# Substitutions in a nanobody directed at the molybdopterin synthase sulfur carrier subunit

The target is the molybdopterin synthase sulfur carrier subunit from an Alphaproteobacteria bacterium.

Target sequence: MPDITIHIQFYGAFRKFGASQSITLASGSNVTQVKQALSETLGALVHDSVLANDNAVLPNSYVFEEDAILCILPPVCGG

Starting nanobody (VHH), numbered sequentially along the chain: QVQLVESGGGLVQPGRSLRLSCAASGYTLGNYMTAWYRQAPGKQRELVASIFFGGFIDYADSVKGRFTISRDNGKNTVYLQMNSLKPEDTAVYYCNVRLGRYWGQGTQVTVSS

Folding the sequences together gives this model.
Amino acid sequence: MPDITIHIQFYGAFRKFGASQSITLASGSNVTQVKQALSETLGALVHDSVLANDNAVLPNSYVFEEDAILCILPPVCGG
Amino acid sequence: QVQLVESGGGLVQPGRSLRLSCAASGYTLGNYMTAWYRQAPGKQRELVASIFFGGFIDYADSVKGRFTISRDNGKNTVYLQMNSLKPEDTAVYYCNVRLGRYWGQGTQVTVSS
Repeated sequence: MPDITIHIQFYGAFRKFGASQSITLASGSNVTQVKQALSETLGALVHDSVLANDNAVLPNSYVFEEDAILCILPPVCGG
Repeated sequence: QVQLVESGGGLVQPGRSLRLSCAASGYTLGNYMTAWYRQAPGKQRELVASIFFGGFIDYADSVKGRFTISRDNGKNTVYLQMNSLKPEDTAVYYCNVRLGRYWGQGTQVTVSS
């Protein structure tokens, strides 16, 4: 399986860790696997976070088949 | 082809207000994340405000309470209302879509007495 690069931009409380991070995963990886990789750097805040592209929140089952640019948002109460 | 055009910058005295606009063509802003960044001479470009498709809005701490981001889908335009301007807000302001993929040319804001 070819590797893909997921670039994650940090927003909200995540900005204390920097501006962004790139991770490399196998094609066919899902949001859960992306979050697991991010948790090694961003810690427990990732557990309640959401990953989104430029127009949708991505569910944990969402599968990446090619390179992507995402943002990570902290949990928001009252939306 | 995506084009973003910023406008509304200028020279103003401290304490005054400006409203920046980012008008888009070739791209519909309404359901997408849009951000305002700024870059002062000798500094890295920094996030100022962002508005997400679900209504989540994020501000840099240095502008929170003074700046307001908004969107008018009918005009395909995102705005940055900048109140209580300080000399530290002096920078070129850029709008950005697609999480860094498309940028405008920028509009200069200068706050000086």

All structures and binding outcomes described here are computed predictions, not experimental measurements.

1. With lysine in place of Met33 in CDR1, the binder is predicted to gain affinity over the starting design. The start has no reliable placement on the target, whereas the variant adopts a defined one. Lys33 hydrogen-bonds to target Tyr11, lies against Tyr11, Asp54 and Cys71, and pairs its backbone with that of Asp54. These contacts plausibly help to seat the loop, although backbone pairing does not itself require lysine. This variant becomes the parent, the design on which further substitutions are made.

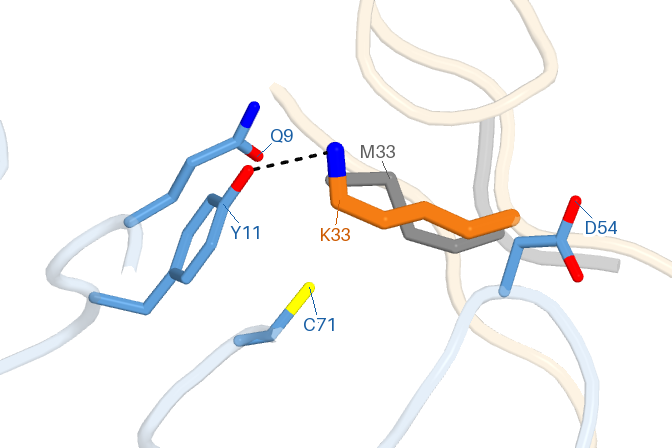
Lysine in place of Met33 near target Gln9, Tyr11, Asp54 and Cys71, with the old side chain gray, the new one orange and target residues blue. Here and below, any dashes link polar atoms that lie close in one sampled model; the text counts only contacts that most of the models share.

2. Tryptophan in place of Tyr27, set against the parent, gives a tie in predicted binding. Either ring at this CDR1 position only grazes target Asp54, so the larger one probably finds little extra surface to bury. Tyr27 is retained.

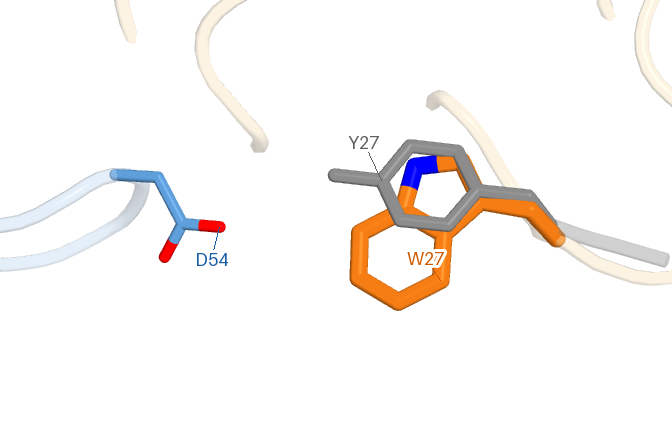
Tryptophan in place of Tyr27, beside target Asp54.

3. For methionine in place of Lys33, leucine in place of Phe53 and aspartate in place of Gly55, the prediction is greatly reduced binding. In the parent, Lys33 hydrogen-bonds to target Tyr11, and Phe53 in CDR2 covers target Ala52 and the loop from Asp54 to Val57, while Gly55 has no lasting contact. The variant cannot be placed reliably. Restoring the starting methionine may contribute, but its effect is not separated from the others.

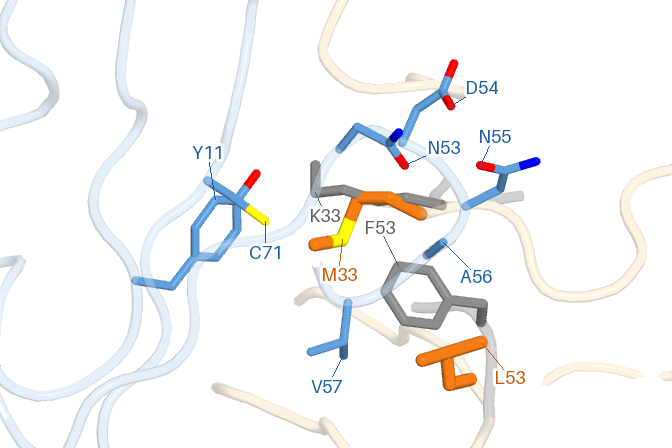
Methionine in place of Lys33 and leucine in place of Phe53, with target Tyr11, Asn53 to Val57, and Cys71.

4. Valine in place of Phe53 likely makes a far looser binder than the parent. This substitution alone leaves the complex without a well-defined arrangement. A short, branched side chain presumably cannot span target Ala52 and the Asp54 to Val57 loop as the phenyl ring does, and this parent appears to depend on that coverage.

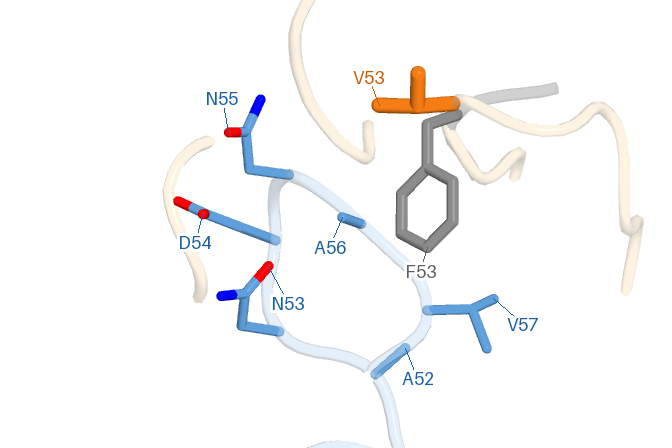
Valine in place of Phe53, with target Ala52 to Val57.

5. The variant with leucine in place of Phe56, serine in place of Asp58 and phenylalanine in place of Arg98 loses much of its predicted affinity. In the parent's CDR2, Phe56 rests on target Leu73, while Asp58 touches Tyr11, hydrogen-bonds to the Gly12 backbone and forms a salt bridge with Arg15. Arg98 in CDR3 pairs with target Asp54. No dependable binding mode remains, and the cost of shrinking a hydrophobic side chain cannot be distinguished from that of removing the charges.

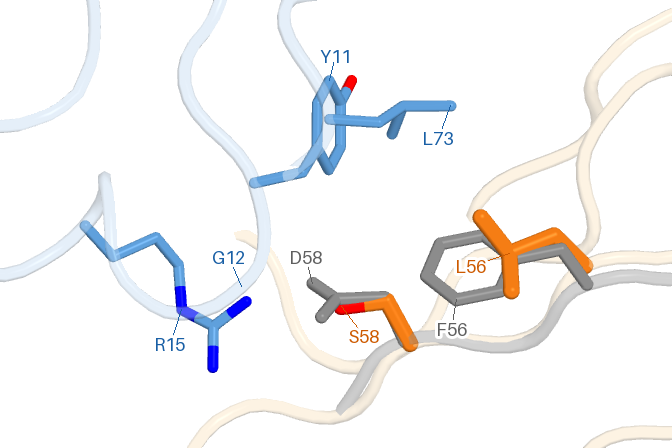
Serine in place of Asp58 and leucine in place of Phe56, overlaid on the parent's pose, with target Tyr11, Gly12, Arg15 and Leu73.

6. When binding is modelled for tryptophan in place of Tyr32, the result is a large loss relative to the parent. The CDR1 tyrosine lies against target Asp54 and Asn55, and the variant has no settled position. The bulkier indole may fit poorly against this polar loop, so aromatic character alone seems insufficient.

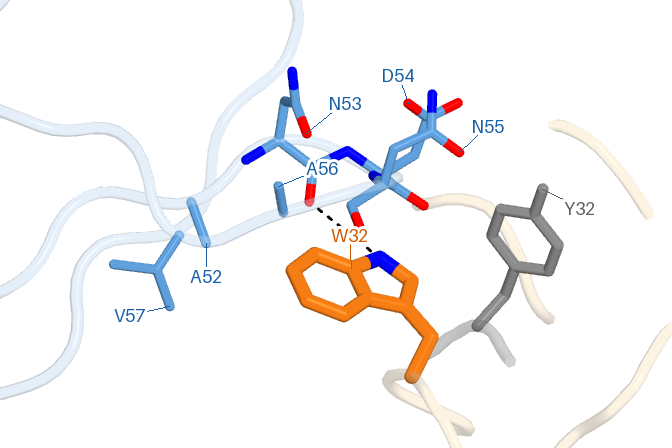
Tryptophan in place of Tyr32, with target Ala52 to Val57.

7. With asparagine in place of Phe53, tyrosine in place of Phe56 and lysine in place of Tyr59, the binder is expected to fall far below the parent in affinity. These CDR2 positions originally meet the target loop around Asn55, Leu73 and Arg15 respectively, the last through a backbone hydrogen bond. The variant yields no trustworthy complex. Removing the ring at 53 with nothing else to cover the loop is a plausible cause, though the other substitutions may contribute.

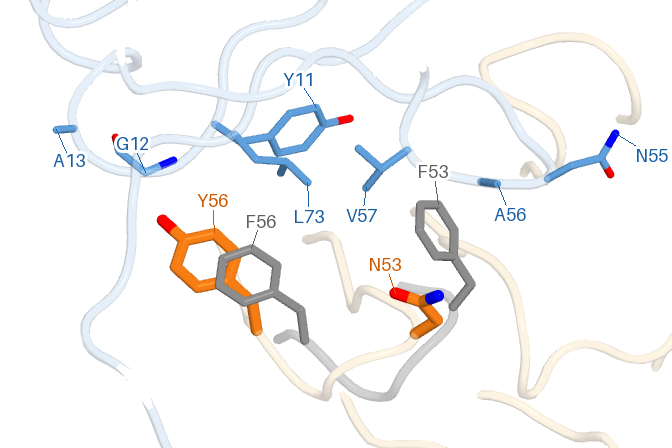
Asparagine in place of Phe53 and tyrosine in place of Phe56, with target Tyr11 to Ala13, Asn55 to Val57, and Leu73.

8. Comparing valine in place of Phe53 plus tryptophan in place of Tyr59 with the parent, predicted binding strongly favors the parent. Neither the packing on the target loop nor the backbone bond to target Arg15 can be assigned, because the variant's orientation is uncertain. Valine alone produces a similar loss in variant 4, so tryptophan can only be said not to rescue it.

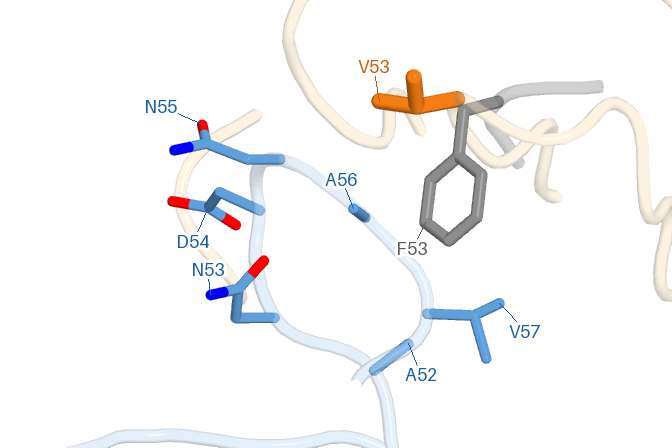
Valine in place of Phe53, shown against target Ala52 to Val57.

9. For tryptophan in place of Phe52, proline in place of Phe53 and asparagine in place of Tyr59, the computed verdict is much weaker binding. The parent's Phe52 sits on a largely hydrophobic strand surface formed by target Tyr11, Cys71 and Leu73. The variant, which docks in no convincing way, enlarges that ring, removes the neighboring one and alters the residue bonded to target Arg15. Proline may also distort CDR2, but no single cause is isolated.

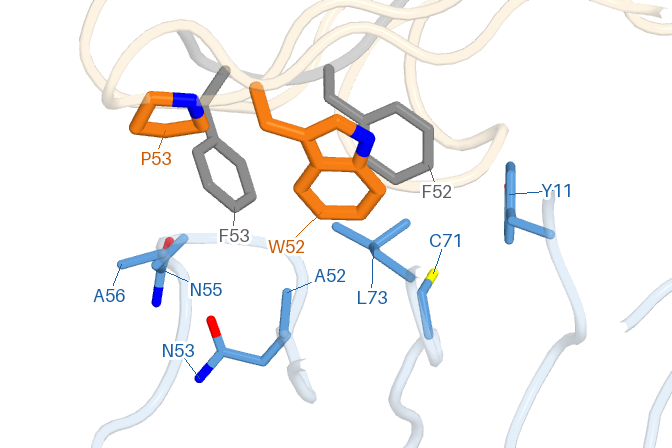
Proline in place of Phe53 and tryptophan in place of Phe52, with target residues including Tyr11, Asn55, Cys71 and Leu73.

10. Proline in place of Leu99 is predicted to make a far looser binder. In the parent, this CDR3 leucine makes a backbone hydrogen bond to target Gln9 and nestles among Asn53, Asp54, Ile69 and Cys71. Proline has less reach, restricts the backbone and lacks an amide hydrogen, any of which could explain why the variant has no clear binding mode.

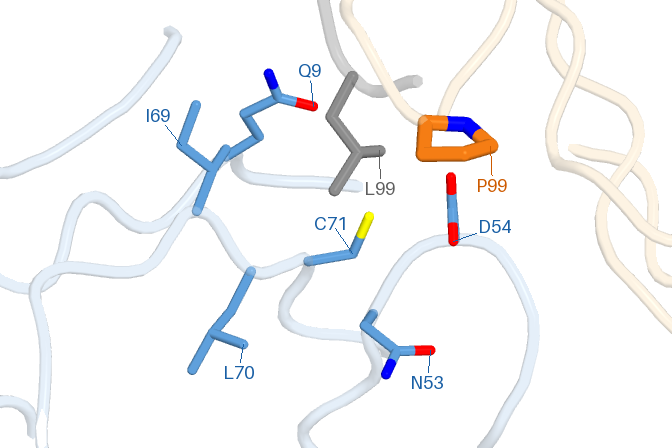
Proline in place of Leu99, overlaid on the parent's pose, with target Gln9, Asn53, Asp54 and Ile69 to Cys71.

11. The variant with isoleucine in place of Phe53 suffers a large loss of computed affinity. The ring's contacts with target Ala52 and Asp54 to Val57 again give way to an uncertain placement. Together with the valine result, this suggests that hydrophobicity is not enough and that this patch prefers a broad, flat ring.

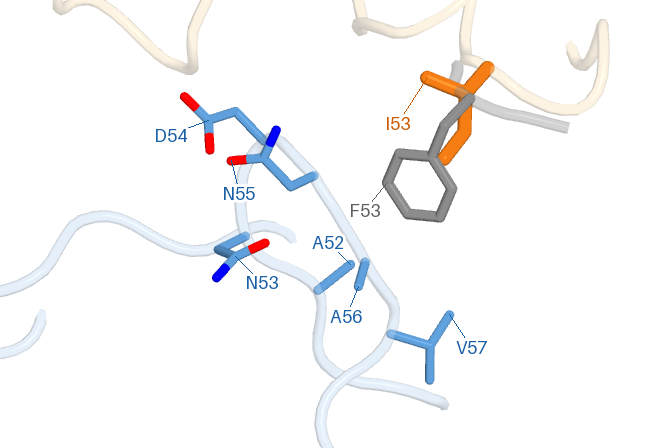
Isoleucine in place of Phe53, with target Ala52 to Val57.

12. Modelled binding for lysine in place of Arg98 shows a gain over the parent. Both residues form a salt bridge from CDR3 to target Asp54, so the contacts do not explain the difference. Lys98 is carried forward with Lys33 in the new parent.

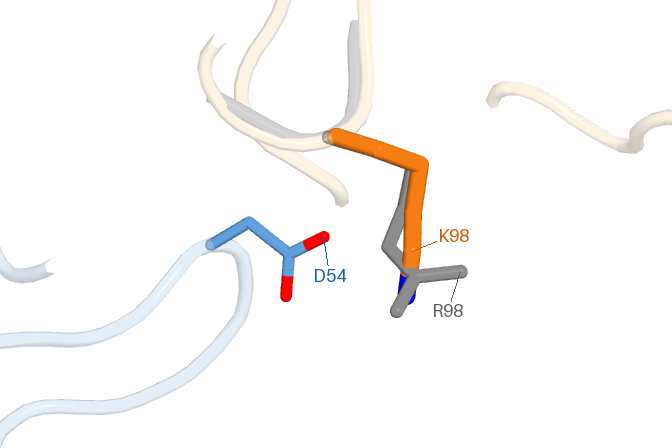
Lysine in place of Arg98, beside target Asp54.

13. With leucine in place of Lys33, phenylalanine in place of Gly54 and phenylalanine in place of Leu99, the binder is predicted to gain affinity over the parent. Leu33 keeps the backbone pairing and packing with target Asp54 but gives up lysine's contacts with Tyr11 and Cys71. In CDR2, Phe54 reaches target Val57 and Val76, where glycine has no persistent contact. Phe99 retains target Asn53, Asp54 and Ile69 and, relative to this parent, adds Gln9 and Cys71. Elsewhere, binder Leu47 leaves target Tyr11, and binder Phe53 leaves target Ala52. Burial of the new rings may outweigh these losses, although no substitution can be credited alone. All three pass into the new parent.

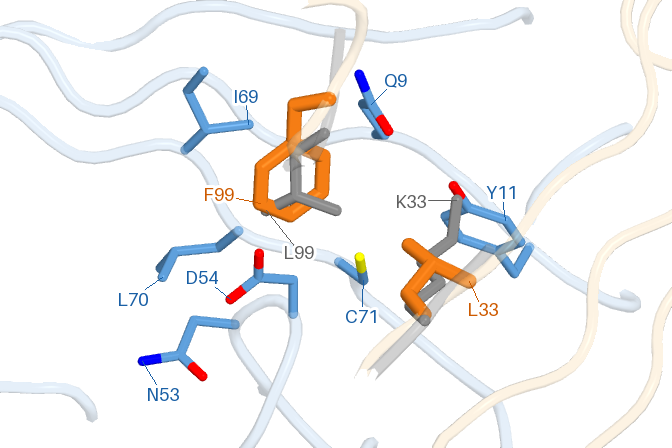
Phenylalanine in place of Leu99 and leucine in place of Lys33, with target Gln9, Tyr11, Asn53, Asp54 and Ile69 to Cys71.

14. Asparagine in place of Phe53 with lysine in place of Arg101, compared with the parent, gives the variant the advantage in predicted binding. Position 53 exchanges packing along target Asp54 to Val57 for a hydrogen bond to the Asn55 backbone. Binder Phe54 spreads onto target Ala52 and Ala56, and binder Asn31 gains a backbone hydrogen bond to Asn55, while Lys98 loses its salt bridge. Neither residue at 101 in CDR3 steadily touches the target, though an indirect effect remains possible. The contrast with variant 7 suggests that asparagine suits position 53 once a neighboring ring can cover the loop. Both substitutions are carried forward.

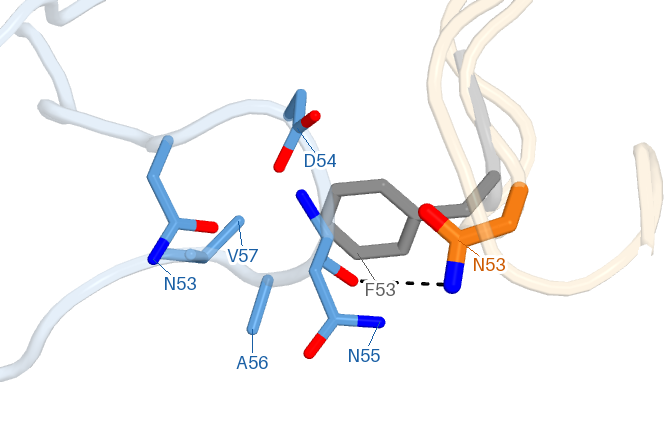
Asparagine in place of Phe53, with target Asn53 to Val57.

15. For histidine in place of Tyr32, the prediction is reduced binding. Histidine still lies against target Asp54 and Asn55 and adds a hydrogen bond to Asp54, as does binder Tyr27, while binder Asn53 gains packing against Asn55. However, binder Asn31 loses its backbone bond to Asn55, and Leu33 its packing against Asp54. The new polar contacts, which must compete with water, apparently fail to repay these losses. Tyr32 stays.

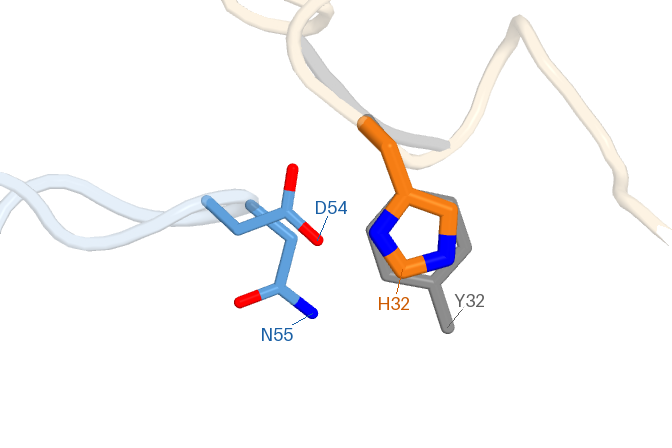
Histidine in place of Tyr32, with target Asp54 and Asn55.

16. Histidine in place of Asn31 is expected to make the binder neither tighter nor looser than the parent. Both CDR1 residues make a backbone hydrogen bond to target Asn55, an interaction that probably depends little on the side chain. The parent is kept.

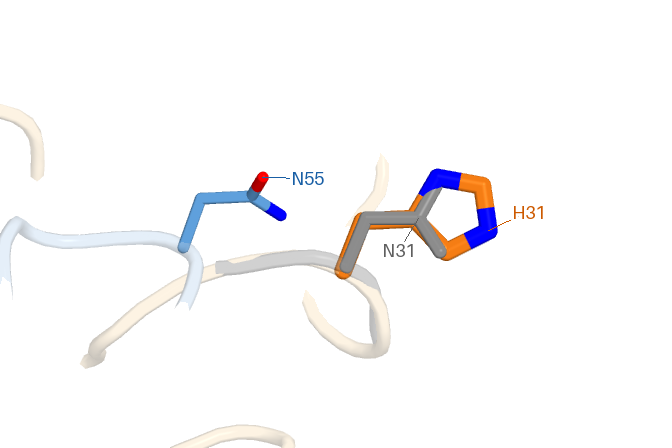
Histidine in place of Asn31, beside target Asn55.

17. The variant with tryptophan in place of Asp58 keeps about the same predicted affinity. It gives up the salt bridge to target Arg15 and the hydrogen bond to the Gly12 backbone, and instead lays its indole against Tyr11 and Arg15. Target Tyr11 also gains packing from binder Leu47 and a hydrogen bond from binder Ser50. The two sets of interactions seem to balance, and Asp58 is retained.

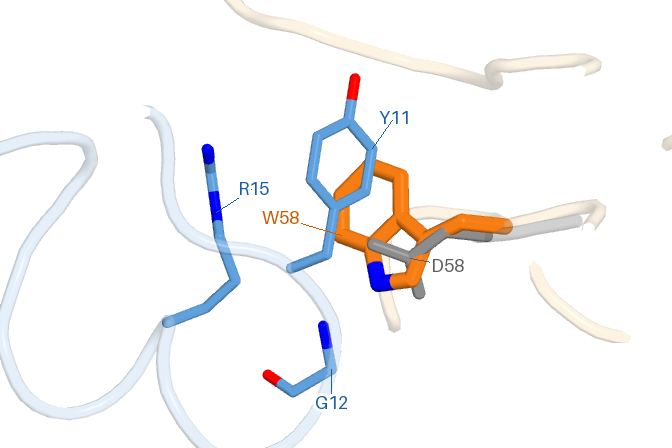
Tryptophan in place of Asp58, with target Tyr11, Gly12 and Arg15.

The best design overall is variant 14, which has a confidently modelled interface and is predicted to bind far better than the start. It differs from the start by Leu33, Asn53, Phe54, Lys98, Phe99 and Lys101.

Final sequence: QVQLVESGGGLVQPGRSLRLSCAASGYTLGNYLTAWYRQAPGKQRELVASIFNFGFIDYADSVKGRFTISRDNGKNTVYLQMNSLKPEDTAVYYCNVKFGKYWGQGTQVTVSS

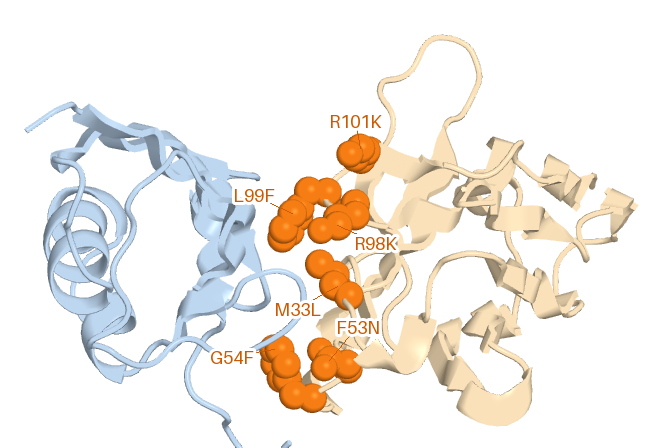
The whole final complex, with the target pale blue, the binder pale orange and the side chains that differ from the start as orange spheres.

The predictions favor a binder that combines aromatic packing with backbone hydrogen bonds along the target's Asn53 to Val57 loop. Binder Phe54 covers target Ala52, Asn55 to Val57, and Leu73, while Tyr32 lies against Asp54 and Asn55. Binder Leu33 pairs with the Asp54 backbone, and binder Asn31 and Asn53 hydrogen-bond to Asn55. On the target's strands, large hydrophobic side chains appear suitable: binder Phe52 and Phe56 share Tyr11 and Leu73, and Phe99 spans Gln9, Ile69 and Cys71.

Around target Arg15, the binder supplies salt bridges from Asp58 and framework Asp61 and a backbone bond from Tyr59, although its Lys64 brings a like charge nearby. Position 58 does about equally well with aspartate or tryptophan, and positions 27 and 31 tolerate the replacements tried. Lysine is preferred to arginine at 98 where they are compared, although its salt bridge is absent from the final model.

The predictions disfavor proline at binder position 99, tryptophan or histidine at 32, and removal of the ring at 53 while 54 is still glycine. With phenylalanine at 54, asparagine at 53 becomes part of the best design, which suggests that the target loop needs an aromatic partner that either position can supply.